# Nanobody design against a bacterial acylphosphatase

Target, a bacterial acylphosphatase: MKAVKLTISGKVQGVGYRRWFAQYAVALGLKGYVMNLDSDAVEALLLGDDGMVAELVNRAKVGPTHAVVTDVVIVELASEQQTFTDFQIRRE

Starting nanobody binder, numbered sequentially along the chain: EVQLVESGGGLVQAGGFLRLSCELRGSISDDEITAWFRQAPGKEREFVAGMLDEGTPAEFVKGRFTISRDNAKSTVYLQMSSLKPEDTAIYFCARFSYGEDDDETTLIRYWGRGTQVTVSS

Backbone model:
């Protein structure tokens, strides 16, 4: 069980990034959220199987076809302190 | 009306194999997520495998099983091999969708009734 928070920078808003990310997260059995930040970045939290988390983190560095990802900052969190029941696209 | 129907469960000896089927009855979407979960007595439901149908299909499996689907995308399979008593559980098929774009935040969820898999030593 692993939890990470990602801050994803680049041309990542308005290009379908959140929906793309959320669909992969659900298909990997992961919980958490993805949302746009005021800074034009995307924030995501992933909770789940270590290997499935790693898979999505690697894919997040590329993103969907129209995204241009320039950086992904990864912060490991305490998985036992995270309480998600699904994966959410948070509006903004 | 959408209905998910699992089949293919049963009693099997350790080391054996089973193929579970999840048939979608109703409308089919090209951007659906299909997944298998399992729940053993006294345990929480856990993810087994998932499949994303949007664009290029992608498959994700936790462990030694495989997931696939038929050409019509109406049936998703879980191929289970090298079965162990620890794999004994009710296996559930599920379908998820977020709709068409990022601004659709509601996750639509459909669950099957489940199919029992029992692995004896």
């Amino acid at each position: 069980m692993k939890a990470v928070k990602l801050t994803i920078s680049g041309k990542v808003q308005g290009v379908g990034y959140r929906r793309w990310f959320a669909q992969y997260a659900v298909a990997l059995g992961l919980k958490g959220y993805v949302m746009n930040l005021d800074s034009d970045a995307v924030e995501a939290l992933l909770l789940g199987d270590d290997g499935m988390v790693a898979e999505l983190v690697n894919r997040a560095k590329v993103g969907p076809t129209h995204a241009v990802v320039t950086d992904v900052v990864i912060v490991e969190l305490a998985s036992e302190q995270q309480t998600f029941t699904d994966f959410q696209i948070r509006r903004e | 009306e959408v209905q998910l129907v699992e089949s293919g469960g049963g009693l099997v000896q350790a080391g054996g194999f089973l193929r579970l089927s999840c048939e979608l009855r109703g409308s089919i979407s090209d951007d659906e997520i299909t997944a298998w979960f399992r729940q053993a007595p006294g345990k929480e439901r856990e993810f087994v495998a998932g499949m994303l149908d949007e664009g290029t299909p992608a498959e994700f499996v936790k462990g030694r099983f495989t997931i696939s689907r038929d050409n019509a995308k109406s049936t998703v399979y879980l191929q289970m091999s090298s079965l162990k008593p620890e794999d004994t559980a009710i296996y559930f098929c599920a379908r998820f969708s977020y709709g068409e774009d990022d601004d659709e935040t509601t996750l639509i969820r459909y669950w099957g009734r489940g199919t029992q898999v029992t692995v004896s030593s």

All structures and binding effects described here were computed, and none was measured.

## 1. Mutant I33V, G50D, L107F

In the binder's CDR1, I33 lay against target helix residues Q23, V26 and A27. G50 in CDR2 grazed target A27, and L107 in CDR3 rested on target V26. Predicted affinity fell sharply relative to the starting design, and no reliable binding mode emerged. Placing a charge beside the nonpolar A27 may have been costly, but the three effects could not be separated.

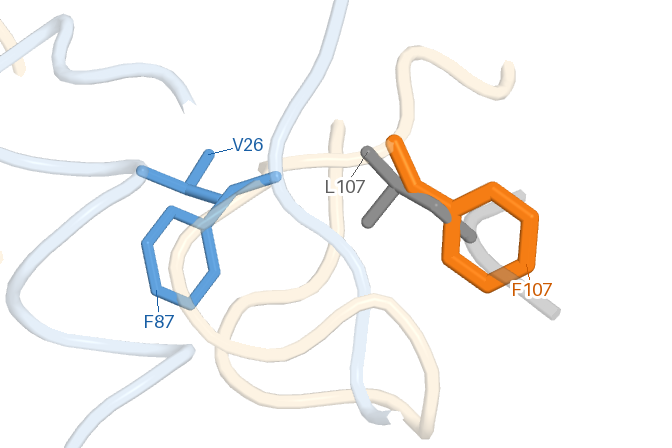
Binder L107F near target V26 and F87, with the old side chain gray, the new one orange and target residues blue. The close-ups each come from a single predicted structure, whose polar contacts are dashed; the discussion ignores those that don't recur across predictions.

## 2. Mutant L52F, F96Y, Y98F

L52 in CDR2 contacted target Q23 and Y24. In CDR3, F96 touched target V26, while Y98 lay against target A22, V26 and I89 and hydrogen-bonded to the backbone of F87.

The combination was predicted to be beneficial and became the best design so far. F52 and Y96 kept their predecessors' partners. F98, lacking the hydroxyl, gave up the hydrogen bond and settled against target R19, Q23 and I89. The binder shifted, so that its D30 formed a salt bridge with target R19 and its D53 hydrogen-bonded to target Y24, while its I33 and F60 lost some packing. The new seating may have suited the helix better, though no single mutation could be credited.

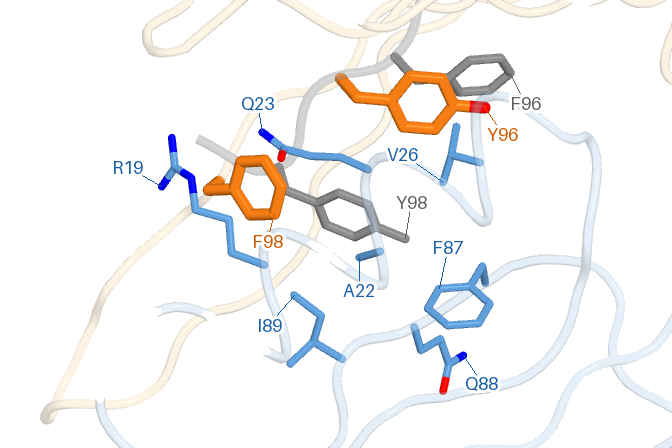
Binder Y98F and F96Y with target R19, A22, Q23, V26, F87 and I89.

## 3. Mutant E32D, G50T, D102S

E32 in CDR1, G50 and D102 in CDR3 made only glancing contact with target Q23, A27 and R91, respectively. The changes were computed to be strongly unfavorable, leaving no dependable model of the complex. Crowding by the branched threonine was one possible cause, and loss of an acid near a target arginine was another.

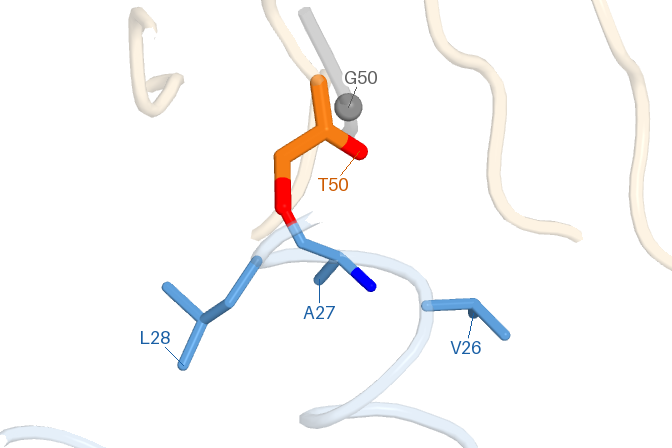
Binder G50T beside target V26, A27 and L28.

## 4. Mutant D30W, G50M, E100Y

D30 held a salt bridge with target R19, which E100 in CDR3 also brushed, and G50 sat by target A27. Predicted affinity dropped steeply, and the binder could not be placed with confidence. The mutant removed two acids near an arginine and added bulk at position 50, either of which could have hurt.

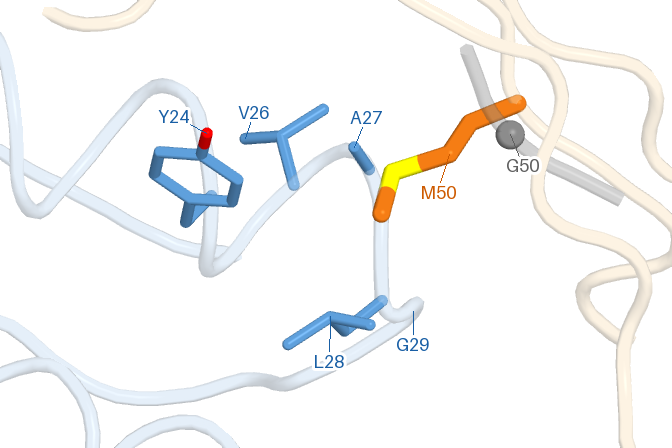
Binder G50M with target Y24 and V26 through G29.

## 5. Mutant I33M, P57Y, L107M

I33 contacted target Q23 and V26, P57 in CDR2 skimmed target M52, and L107 now rested on target I89. This set was predicted to be deleterious.

M33 traded target Q23 for A27, M107 added target V26, and Y57 found no stable partner. Binder E54 also came close to target E55. Repulsion between those acids, or the flexibility of the methionines, may have outweighed the new packing.

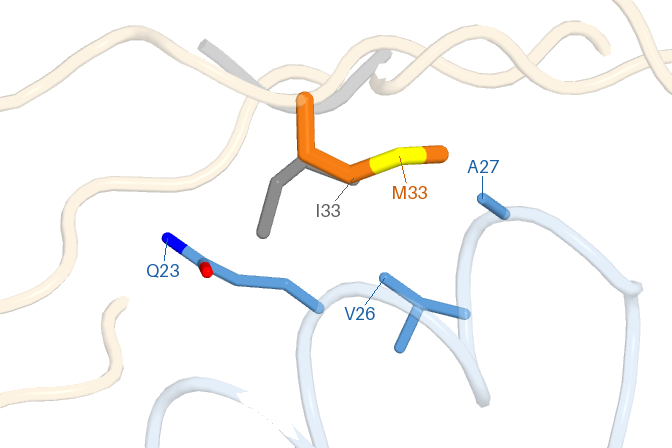
Binder I33M with target Q23, V26 and A27.

## 6. Mutant G50W

G50, in slight contact with target A27, was the only residue changed. Tryptophan was computed to be highly unfavorable and gave no credible complex. This isolated mutation suggested that the light contact did not signal a cavity to fill: glycine probably let the binder lie close against the helix.

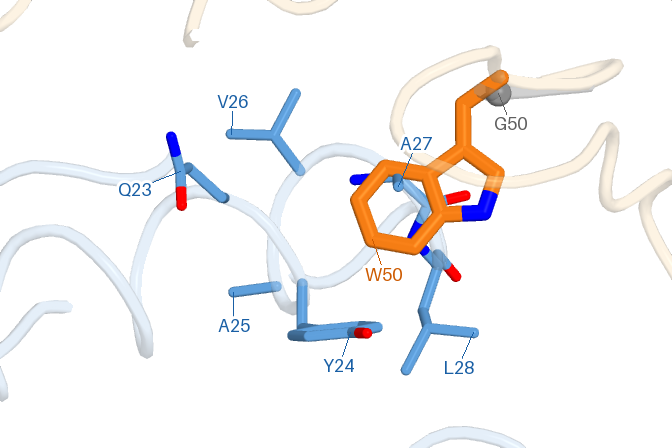
Binder G50W beside target Q23 through L28.

## 7. Mutant M51I, T56F, P57L

All three positions were in CDR2. M51 grazed target A27, T56 lay against target L28 and M52, and P57 lightly touched that same methionine. A large fall in predicted affinity followed, with no trustworthy binding mode. The new side chains were hydrophobic like their target neighbors, so their shapes or an altered loop conformation may have been the difficulty.

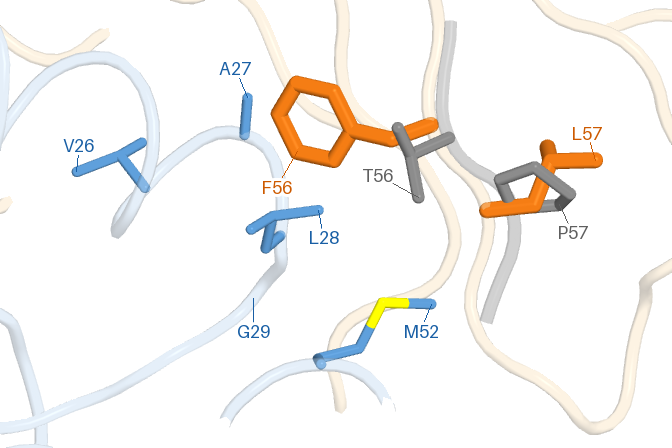
Binder T56F and P57L with target V26 through G29 and M52.

## 8. Mutant G50T, D53E, T56L

G50 bordered target A27, D53 in CDR2 packed against and hydrogen-bonded to target Y24, and T56 touched target L28 and M52. Together the mutations were predicted to be strongly deleterious.

T50 contacted target A27 and L28 and hydrogen-bonded to the A27 backbone. E53 kept target Y24, while L56 retained only L28. However, the binder shifted: its F98 and L107 left target I89, its I33 left target V26, and its E54 approached target E55. Local gains in CDR2 apparently came at the expense of packing elsewhere.

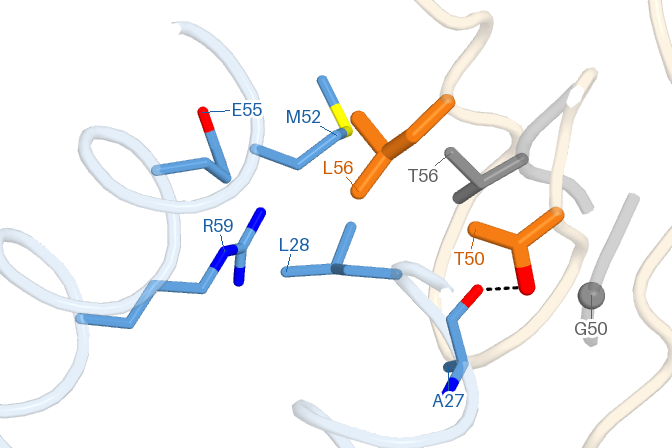
Binder T56L and G50T with target A27, L28, M52, E55 and R59.

## 9. Mutant F98D

The ring of F98 bridged R19 and Q23 on the target helix and I89 on a target strand. With aspartate there, predicted affinity fell greatly and no reliable complex was obtained. Although an acid could in principle pair with R19, the site seemed to need a broad nonpolar surface against I89 and the hydrocarbon parts of R19 and Q23.

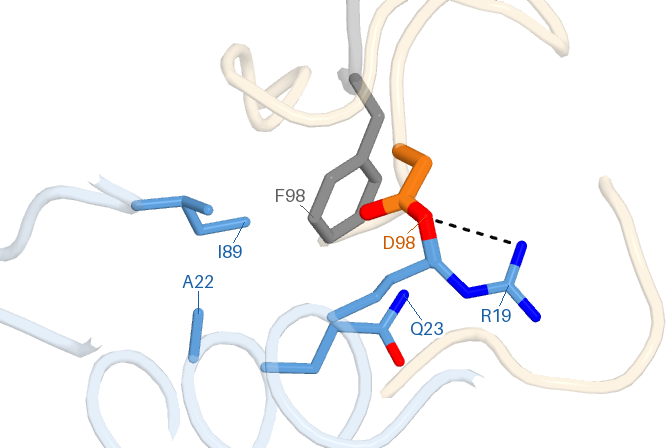
Binder F98D with target R19, A22, Q23 and I89.

## 10. Mutant G50Y, P57M, F98R

G50 and P57 lightly touched target A27 and M52, respectively, and F98 lay among target R19, Q23 and I89. The mutant was computed to be very unfavorable, and its placement remained uncertain. It plausibly combined two liabilities: bulk at position 50 and a charge at 98, this time one that could repel target R19.

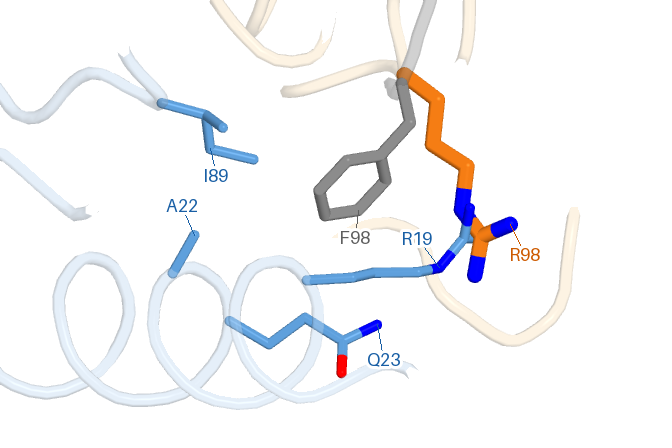
Binder F98R with target R19, A22, Q23 and I89.

## 11. Mutant M51L, T56M, F98H

M51 brushed target A27, T56 contacted target L28 and M52, and F98 spanned target R19, Q23 and I89. Predicted affinity declined steeply.

L51 remained peripheral, and M56 touched target Y24 and L28. H98 stayed against target R19 and Q23, hydrogen-bonding to the latter, but lost I89. As the binder shifted, its L107 also left I89 and its D30 salt bridge broke. The new hydrogen bond probably could not repay these losses, though histidine was not tested alone here.

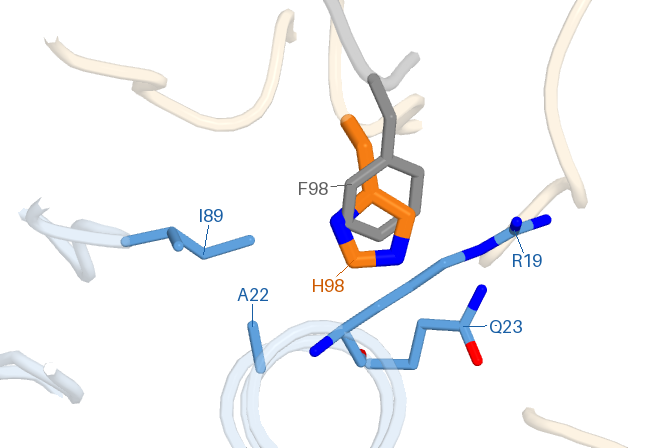
Binder F98H with target R19, A22, Q23 and I89.

## 12. Mutant E104Y

E104 in CDR3 formed a salt bridge with target R18 and lay against target R91. Tyrosine was predicted to be deleterious. It only skimmed R91, the salt bridge disappeared, and binder L107 lost target I89. An acid likely suited this arginine-rich patch better than a bulky neutral ring.

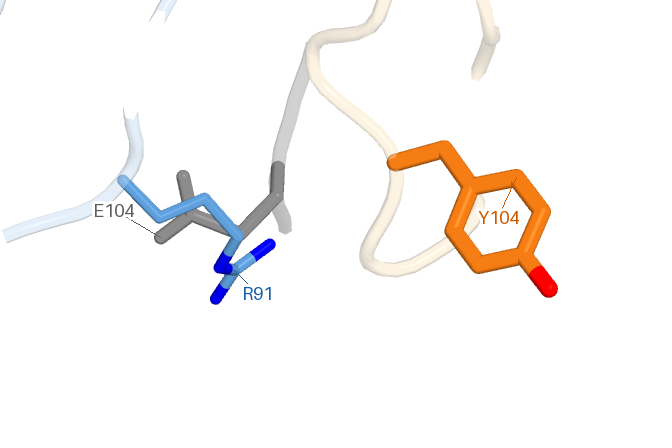
Binder E104Y near target R91.

## 13. Mutant T56H

T56 sat against target L28 and M52. Predicted affinity rose with histidine, making this the best design so far. H56 contacted target A27 and L28, and its compact, flat ring may have covered the end of the helix better. Phenylalanine, leucine and methionine had been tried here only alongside other mutations, so their own effects remained unknown.

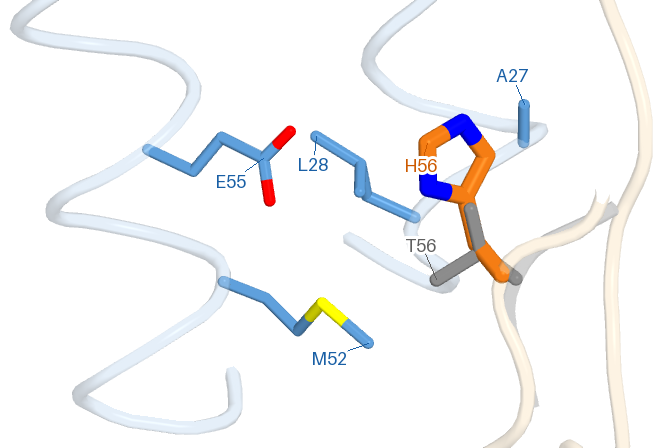
Binder T56H with target A27, L28, M52 and E55.

## 14. Mutant T105V

T105 in CDR3 made marginal contact with target R18 and I89. Valine was predicted to be neutral and was not carried forward. V105 did pack against I89, but exchanging a hydroxyl for a methyl at this partly polar edge apparently offered little net gain.

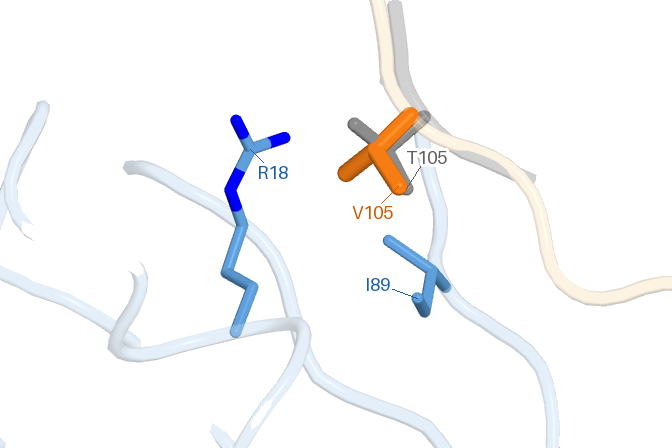
Binder T105V with target R18 and I89.

## 15. Mutant I33V, P57I, E104D

I33 contacted target Q23 and V26, P57 grazed target M52, and E104 was now salt-bridged to target R91. The mutations were computed to be favorable, and this became the best design so far.

V33 added target A27, I57 stayed marginal, and D104 had no persistent partner. Elsewhere, binder F98 gained target A22, while binder D102 packed against target G14 and hydrogen-bonded to its backbone. The shorter side chains at 33 and 104 may have let the binder settle closer, but neither was tested alone. The result also suggested that I33V had not been the main problem in mutant 1.

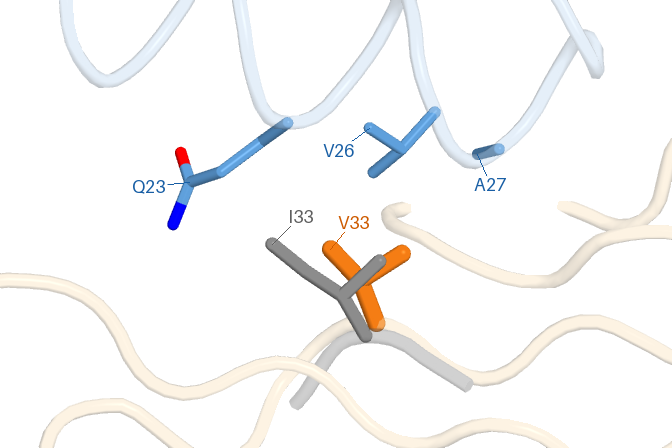
Binder I33V with target Q23, V26 and A27.

## 16. Mutant V33R, E100Y, D102T

V33 lay against target Q23, V26 and A27, and E100 brushed target R19. D102 hydrogen-bonded to the backbone of target G14 and G16 and engaged target R18 through a salt bridge and a backbone hydrogen bond. The set was predicted to be severely deleterious.

The binder adopted a different orientation, with R33 near the like-charged target R59, Y100 without a stable partner and T102 just reaching target T65. Losing both a nonpolar helix contact and the acidic anchor probably undid the earlier arrangement.

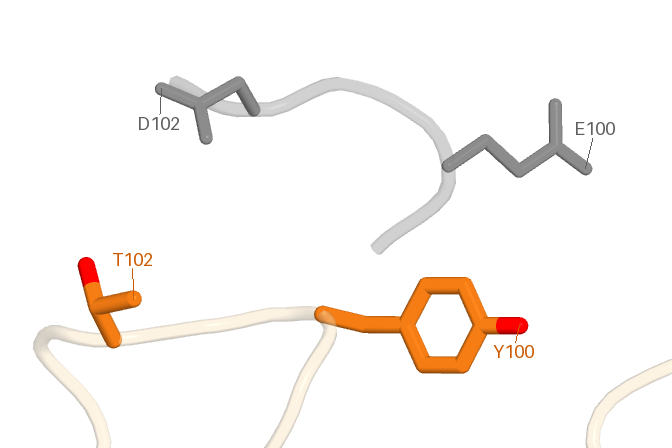
Binder mutations D102T and E100Y in close-up.

## The best design and what the target favors

Mutant 15 was the best overall, carrying I33V, L52F, T56H, P57I, F96Y, Y98F and E104D. It was predicted to bind far better than the starting design, with a confidently modelled interface.

Final sequence: EVQLVESGGGLVQAGGFLRLSCELRGSISDDEVTAWFRQAPGKEREFVAGMFDEGHIAEFVKGRFTISRDNAKSTVYLQMSSLKPEDTAIYFCARYSFGEDDDDTTLIRYWGRGTQVTVSS

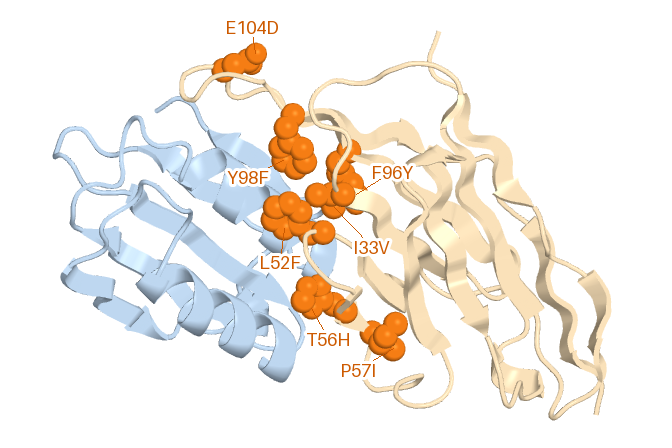
The final complex, with the target pale blue, the binder pale orange and side chains that differed from the start as orange spheres.

The predictions favored nonpolar and aromatic cover along the target helix. Binder V33, F47, F52 and Y96 covered target Q23, Y24 and V26 through G29, and H56, the only improvement isolated by a single mutation, lay against target A27 and L28. Binder F98 linked the helix to target I89, supported there by binder T105 and L107.

Around this core, the predictions favored binder acids facing target arginines: D30 at R19, E54 at R59 despite the nearby target E55, and D102 at R18, where it also reached the backbone of target G14 and G16. Binder G99 and D103 added backbone hydrogen bonds to target R19 and R91.

The clearest changes to avoid were bulk at binder position 50, where every mutant lacking glycine fared far worse, and a charge in place of the nonpolar ring at 98. With less certainty, the predictions also disfavored replacing the acids at 30, 102 and 104 with neutral residues, putting arginine at 33, and gaining local contacts at the cost of packing on target I89.